The target is a helix-turn-helix domain-containing protein from Paraglaciecola.

Target sequence: MLDSTRKIFDTAKECFFQHGYSAASIAMISRYSKVSRVTIHKQFSSKETLFRAFIQNFLLEKDVDIQTYINSKGLFWEDTFDFLSQRCTEIFENIPSAIIKADLYHAGQTHCADLLDENRMKTQQAIQMKLCQAINDKQLSLVNIGLSPEEFATNLESVAGGIMLSSSLEDPTEEMKTTLRIYQVASMIVNE

Starting minibinder: DDDDDDDDGLASYALIRRIAADDDFTVDDIINHPDLSKSMRKVLKWARPRMGDRALKRMLKSV

The predicted pose of the binder on its target:
């Protein structure tokens, strides 16, 4: 039933975000959701299976954000900073504990690497598409650095992933903007 | 045989807070502690090379 599944996911989100993957349990989710352990087990055979389903659902929501970025009509660096910064802010605000972030990121890479890899590929492809459009529109150029659009977009995605992973940063949005400024300067069109 | 339900991750948070209350603690004092849960030890060992000890120590102090 859709209502019970949604209730399980909402409660799982709260439990994972408050306690991490390691400390969250089916028993805890059952208590907080008021859905029986039997009902949860009919849908999810284990905590790992439930976590994978939760991550998959979370990443489907991120696909909407990627499509919004693809359709954006602003300047490349403004739209790309907003897109990458929004992802960092959402993680930072929803999971304020750095150790819980580390726990969840480790669990994601351990149990959901395939799902996360697909999301990274979609994100890289979106950045590459927007980058190619910006080059065609003469907003920027990669001539001075000798990188292909694919190489540049791959590096941008990797840097964004690294900043999101760092749980020691009080304001990961500012680190994102500062770090990506180097890329912005490197891609400036130099006119004489 | 619910391995995930037997994890004492909450107890590990309490352990970390106790050790990190001493400003002179090291990351090794926590990672190598025999009472740290297996799951939390894996997380910290994974995080250490990615963050470095300075950042990791700040994280541990904030638990």
């Amino acid at each position: 039933m859709l209502d019970s599944t949604r209730k399980i996911f909402d409660t799982a989100k709260e439990c994972f975000f408050q306690h991490g993957y390691s400390a969250a349990s089916i028993a805890m989710i059952s208590r907080y959701s008021k859905v029986s352990r039997v009902t949860i087990h009919k849908q999810f055979s284990s905590k790992e299976t439930l976590f994978r389903a939760f991550i998959q659902n979370f990443l489907l929501e991120k696909d909407v954000d990627i499509q919004t970025y693809i359709n954006s009509k602003g300047l490349f660096w403004e739209d790309t900073f907003d897109f990458l910064s929004q992802r960092c802010t959402e993680i930072f605000e929803n999971i304020p504990s750095a150790i819980i972030k580390a726990d969840l990121y480790h669990a994601g890479q351990t149990h959901c690497a395939d799902l996360l890899d697909e999301n990274r590929m979609k994100t890289q492809q979106a950045i590459q598409m927007k980058l190619c459009q910006a080059i065609n529109d003469k907003q920027l150029s990669l001539v001075n650095i000798g990188l292909s659009p694919e190489e540049f977009a791959t590096n941008l995605e990797s840097v964004a992933g690294g900043i999101m992973l760092s749980s020691s940063l009080e304001d990961p949005t500012e680190e994102m903007k500062t770090t990506l400024r180097i890329y912005q300067v490197a891609s400036m069109i130099v006119n004489e | 045989d619910d391995d995930d339900d037997d994890d004492d991750g909450l107890a590990s948070y309490a352990l970390i807070r106790r050790i990190a209350a001493d400003d002179d603690f090291t990351v090794d004092d926590i990672i190598n502690h025999p009472d740290l849960s297996k799951s939390m030890r894996k997380v910290l060992k994974w995080a250490r090379p990615r963050m470095g000890d300075r950042a990791l120590k700040r994280m541990l102090k904030s638990v």

All structures and binding effects here are computed predictions, so experiments might show something different.

Round 1 makes W46M in helix 3 of the starting design, the first reference. Binder Trp46 lies against target Tyr105, His106, Gln109 and Leu165 and hydrogen-bonds to Gln109. W46M likely disfavors complex formation strongly. The variant cannot be placed reliably, suggesting that a flexible methionine is a poor substitute for a flat aromatic ring.

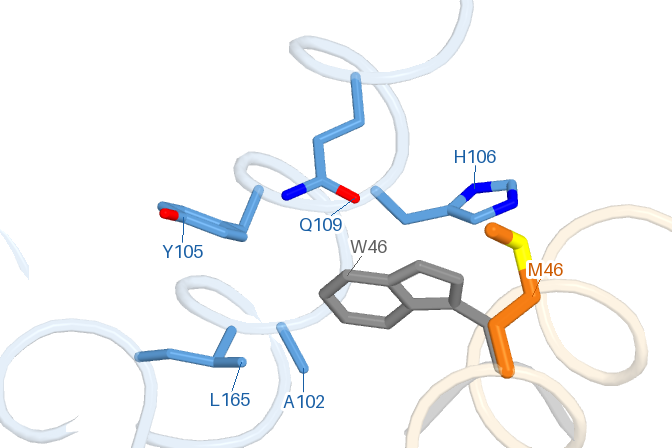
W46M laid onto the reference pose, with the old side chain gray, the new one orange, and target residues including Tyr105, His106 and Gln109 blue. Only one of the repeated predictions is pictured each time, with dashes for its possible hydrogen bonds; the discussion ignores those that don't recur across predictions.

Round 2 tries V43S in helix 3, where the valine touches target Ala102, Asp103 and His106. Engineered into the reference, the mutation is predicted to loosen binding greatly. No dependable bound arrangement emerges, perhaps because a small polar serine loses the valine's nonpolar packing.

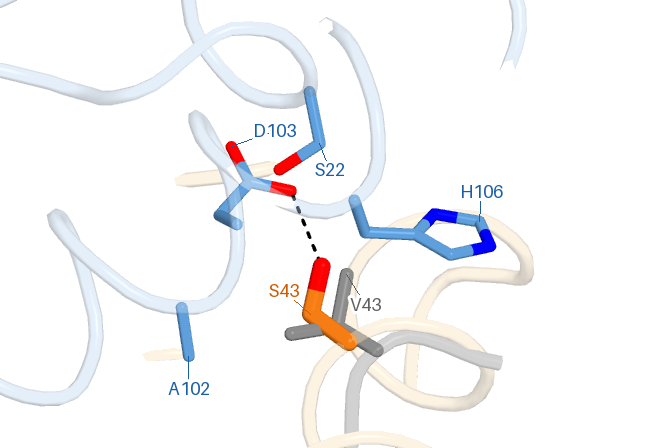
V43S beside target Ala102, Asp103 and His106.

Round 3 makes M51Y at a helix 3 methionine that only grazes target Ser168. Note on M51Y: predicted binding goes up, and this becomes the reference. Tyr51 rests on target Ser167, and its ring may fill that edge better. Binder Tyr13, Arg50 and Met59 gain target Ile100, Tyr105 and Ser167, respectively, while Tyr13 leaves target Ile99 and binder Val43 loosens from target Ala102 and His106.

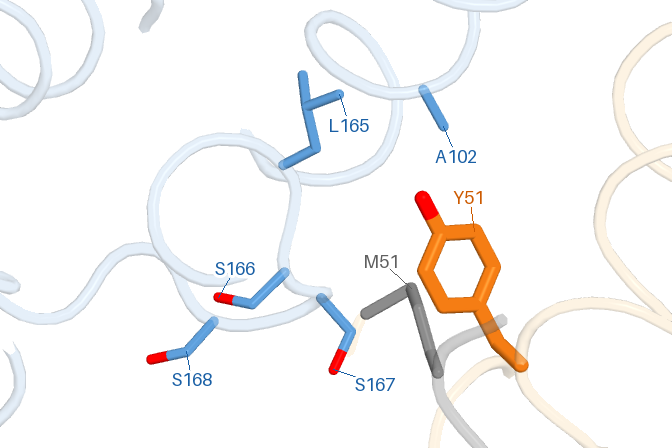
M51Y with target Leu165, Ser167 and Ser168.

Round 4 tests Y13L in helix 1. The tyrosine contacts target His19, Ala23 and Ile100 and hydrogen-bonds to the His19 backbone. Y13L likely disfavors complex formation and is dropped. Leucine only brushes His19 and Ala23, although binder Leu44 gains target Ile99. Shorter reach and the missing hydroxyl probably explain the loss.

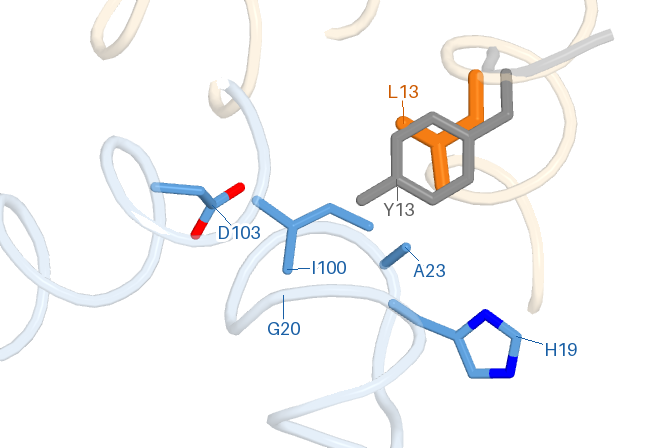
Y13L near target His19, Ala23 and Ile100.

Round 5 combines D24N/S39Q/K42D/W46F. Binder Asp24, in a loop, has no steady partner. In helix 3, Ser39 touches target Ser22, Lys42 touches target His106, and Trp46 covers target Ala102, Tyr105 and His106. Built into the reference, these mutations tighten modelled binding, and all are kept.

Asn24 stays off the target, Gln39 keeps Ser22, Asp42 hardly reaches His106, and Phe46 retains Tyr105 and His106. Binder Tyr13 loses target Ile100. A smaller ring seems sufficient at position 46, but the contacts do not explain the gain, and no single mutation can be credited.

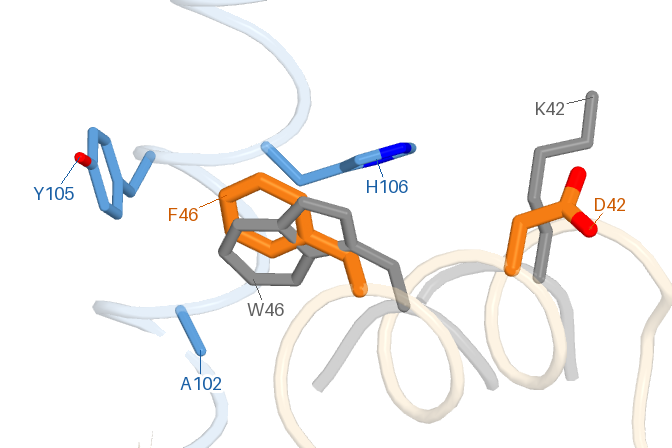
W46F and K42D with target Ala102, Tyr105 and His106.

Round 6 makes Y13A, where the tyrosine leans on target His19 and bonds to its backbone. Note on Y13A: predicted binding falls sharply, and the reference stands. The binder has no reliable placement. Alanine removes even more of the side chain than leucine, which fits a need for the ring, its hydroxyl or both.

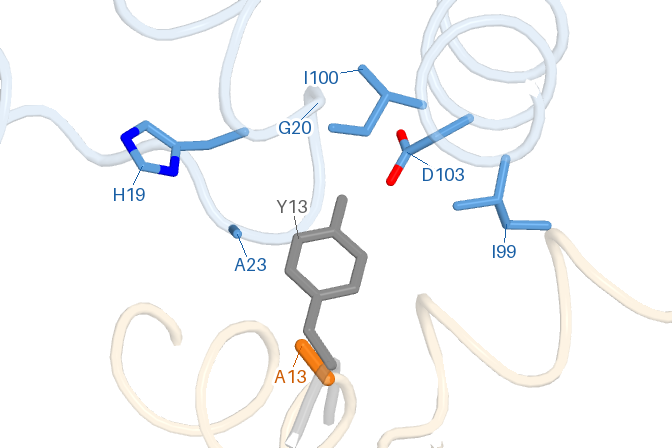
Y13A among target His19, Ala23, Ile100 and Asp103.

Round 7 tries S62A in helix 4, where the serine skims target Ser97 and Leu169. S62A likely leaves complex formation about unaffected and is not carried forward. Alanine still grazes Leu169, so the serine hydroxyl appears to contribute little.

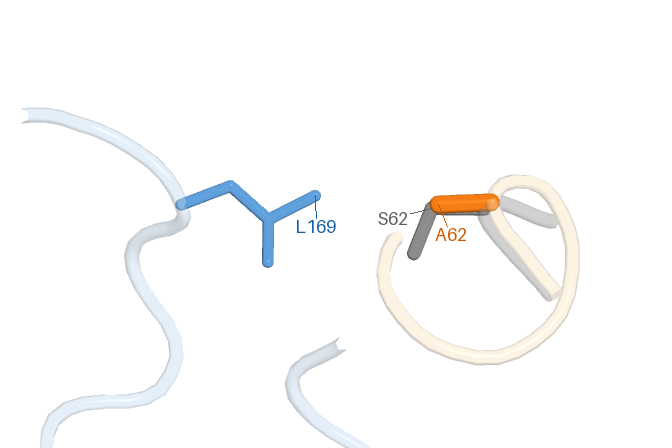
S62A next to target Leu169.

Round 8 tests M59H in helix 4, where the methionine sits against target Ala98, Ile99 and Ser167. Introduced into the reference, the mutation is expected to loosen binding and is set aside. Histidine keeps those partners and adds a hydrogen bond to the Ser167 backbone. Binder Tyr51 moves its hydrogen bond from the backbone of target Leu165 to that of Ala98, and meets target Ala98 and Ala102. The new bond may not repay this shift or the cost of a polar ring on a nonpolar patch.

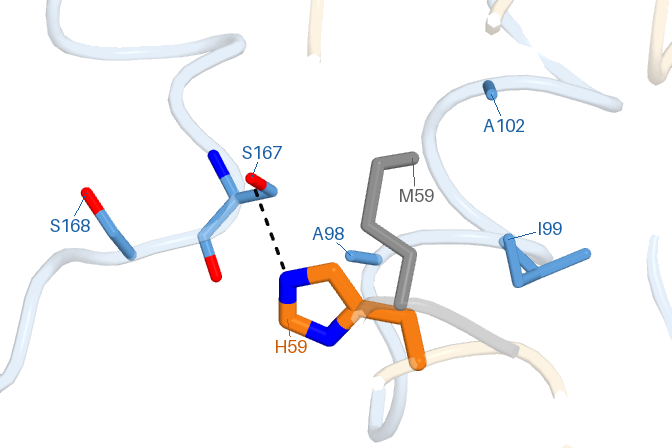
M59H against target Ala98, Ile99 and Ser167.

Round 9 makes L10R in helix 1, where the leucine touches target Ala23. Note on L10R: computed binding goes up, giving a new reference. Arginine keeps the Ala23 contact, presumably through its aliphatic stem. Binder Tyr13 leaves target His19 to meet target Ile100 and hydrogen-bond to target Asp103, while binder Leu44 gains target Ile99. The benefit may therefore be indirect.

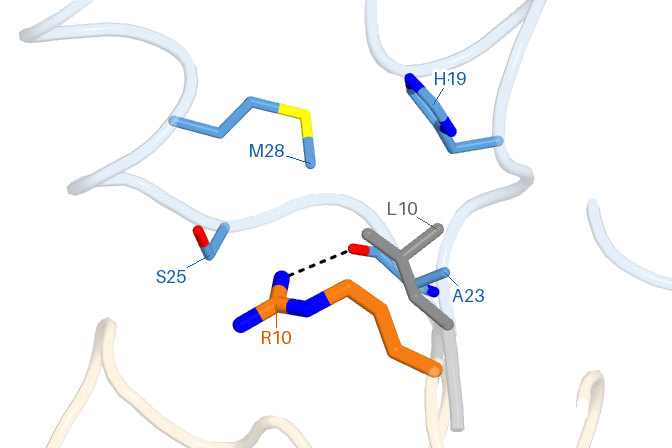
L10R near target His19, Ala23 and Met28.

Round 10 tries S62W, at a serine in marginal contact with target Ser97, Ala98 and Leu169. S62W likely disfavors complex formation, so serine stays. Tryptophan settles on Leu169, and binder Arg50 gains target Leu165. These added contacts do not explain the decline.

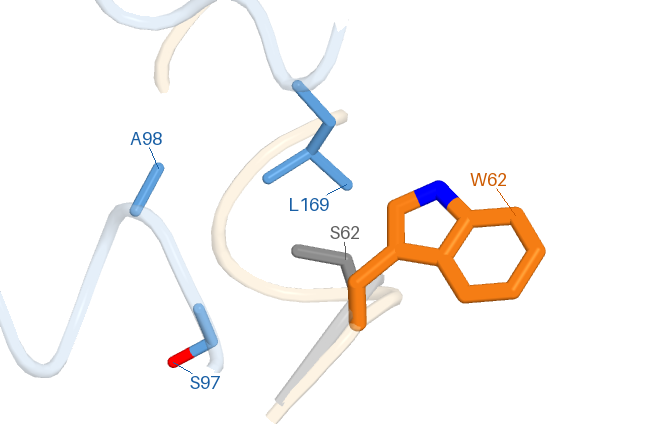
S62W with target Ser97, Ala98 and Leu169.

Round 11 tests A47Y in helix 3, where the alanine just reaches target Ala102. Engineered into the reference, the mutation greatly loosens predicted binding and is discarded. Tyrosine contacts target Ala102 and Leu165, binder Gln39 bonds to target Asp103, and binder Met40 meets target Ile99. However, binder Tyr13, Leu44 and Tyr51 lose target Ile100, Ile99 and Ser167, respectively. The bulky ring probably wedges the binder out of its earlier fit.

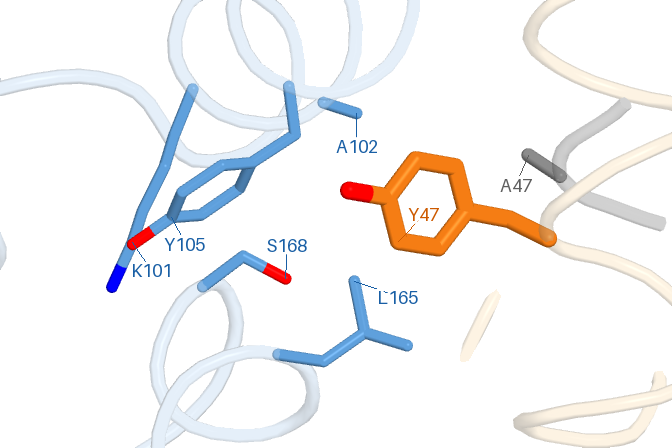
A47Y facing target Ala102, Tyr105 and Leu165.

Round 12 combines R10M/Q39L/F46I/V63I. Arg10 touches target Ala23, Gln39 touches target Ser22, Phe46 covers target Tyr105, His106 and Gln109, and the terminal Val63 meets target Ile99. Note on this set: predicted binding drops steeply, and the reference is unchanged. No trustworthy complex emerges. Loss of the ring at position 46 would echo W46M, but its effect is not isolated.

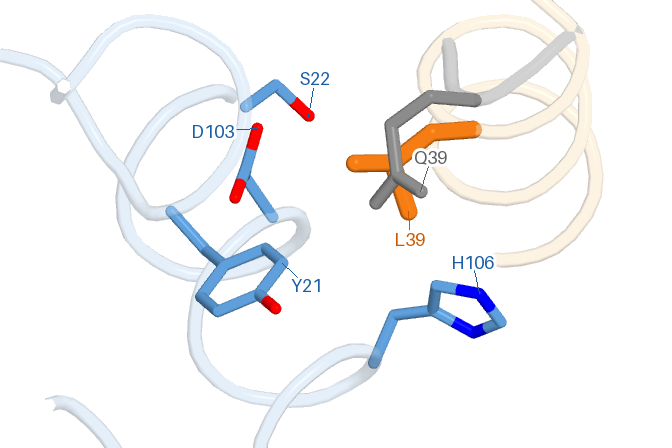
Q39L near target Tyr21, Ser22 and Asp103.

Round 13 makes D3P/Y13W/D42L/V63E. Binder Asp3, in helix 1, has no stable contact, while Tyr13 touches target Ala23, Ile99 and Ile100 and bonds to target Asp103. Asp42 grazes target His106, and Val63 rests on Ile99. The set likely disfavors complex formation strongly and is dropped. The bound position is uncertain, leaving an oversized ring at position 13, a charge beside Ile99 and a helix-disturbing proline all as possible causes.

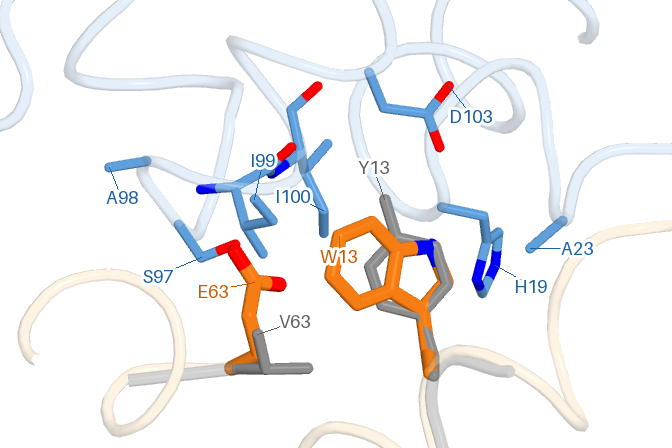
Y13W and V63E laid onto the reference pose, with target Ala23, Ile99, Ile100 and Asp103.

Round 14 tries D6A in helix 1, where the aspartate lightly touches target Ser22. Placed in the reference, the mutation is predicted to tighten binding and is kept. Alanine nestles against target Ala23 and Ser25, and binder Asp2 now contacts target Lys47 and bonds to its backbone. A small, neutral, helix-favoring residue may let this acidic stretch sit closer.

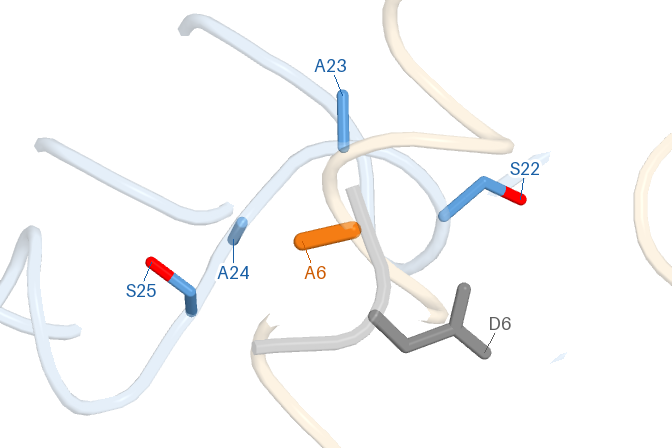
D6A beside target Ser22, Ala23 and Ser25.

Round 15 combines A6L/R10W/Y51F/V63A. Ala6 touches target Ala23 and Ser25, and Arg10 contacts Ala23 and bonds to its backbone. Tyr51 touches target Ser167 and bonds to the backbone of target Leu165, while Val63 meets target Ile99. Note on this combination: modelled binding goes far down, and none of it is kept.

Trp10 retains the backbone bond and spreads over target His19, Ala23 and Met28, but Leu6 loses steady contact, Phe51 only skims target Leu165 to Ser167, and Ala63 scarcely reaches Ile99. Binder Asp2 loses target Lys47 and binder Asp3 its salt bridge to target Arg37, as binder Asp5 engages target Ser25 and Ile26. A shifted helix 1, the missing hydroxyl and thinner packing may all contribute.

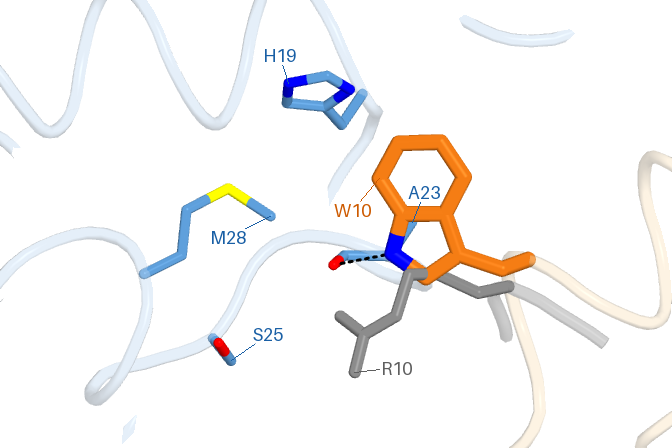
R10W with target His19, Ala23 and Met28.

Round 16 tests D2L/M40H/F46S/S62H. Asp2 contacts target Lys47 and bonds to its backbone, and Met40, in helix 3, brushes target Ser22 and Asp103. Phe46 covers target Tyr105, His106 and Gln109, and Ser62 touches target Leu169. Engineered into the reference, the mutations are expected to loosen binding greatly and are rejected. The variant has no convincing placement. Removing the ring at position 46 is again a plausible cause, though the other changes may matter too.

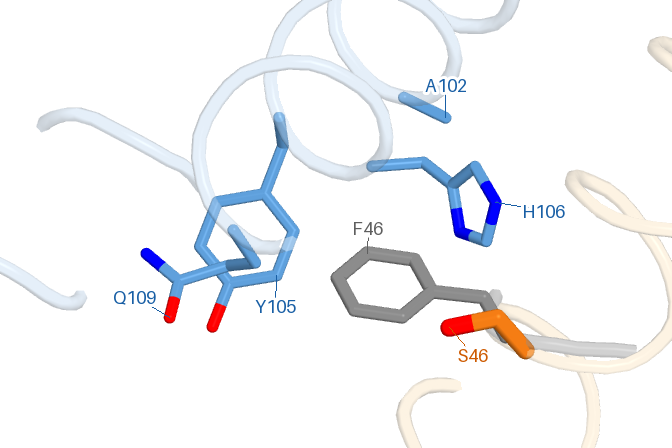
F46S opposite target Tyr105, His106 and Gln109.

The best design is the round 14 reference, carrying D6A/L10R/D24N/S39Q/K42D/W46F/M51Y. It is predicted to bind far better than the start, with a confidently modelled interface.

Final sequence: DDDDDADDGRASYALIRRIAADDNFTVDDIINHPDLSKQMRDVLKFARPRYGDRALKRMLKSV

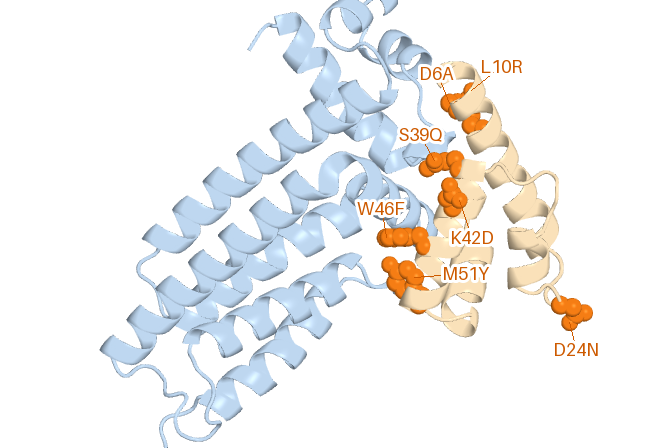
The final complex, with the target pale blue, the binder pale orange and side chains that differ from the start as orange spheres.

The predictions favor an interface built on aromatic binder residues: Tyr13 reaching target Ala23, Ile100 and Asp103, a ring such as phenylalanine at position 46 against target Tyr105, His106 and Gln109, and Tyr51 at target Ser167 and the Leu165 backbone. Nonpolar support comes from binder Val43 against target Asp103 and His106, and from binder Leu44, Met59, Leu60 and Val63 around target Ile99. In helix 1, they favor a small Ala6 and Arg10 beside target Ala23, with Asp2 and Asp3 reaching target Lys47 and Arg37, though neither aspartate is tested alone. They disfavor removing the rings at positions 13 and 46, polar replacements at 43 and 59, and bulky rings at 47 and 62, even where these add contacts.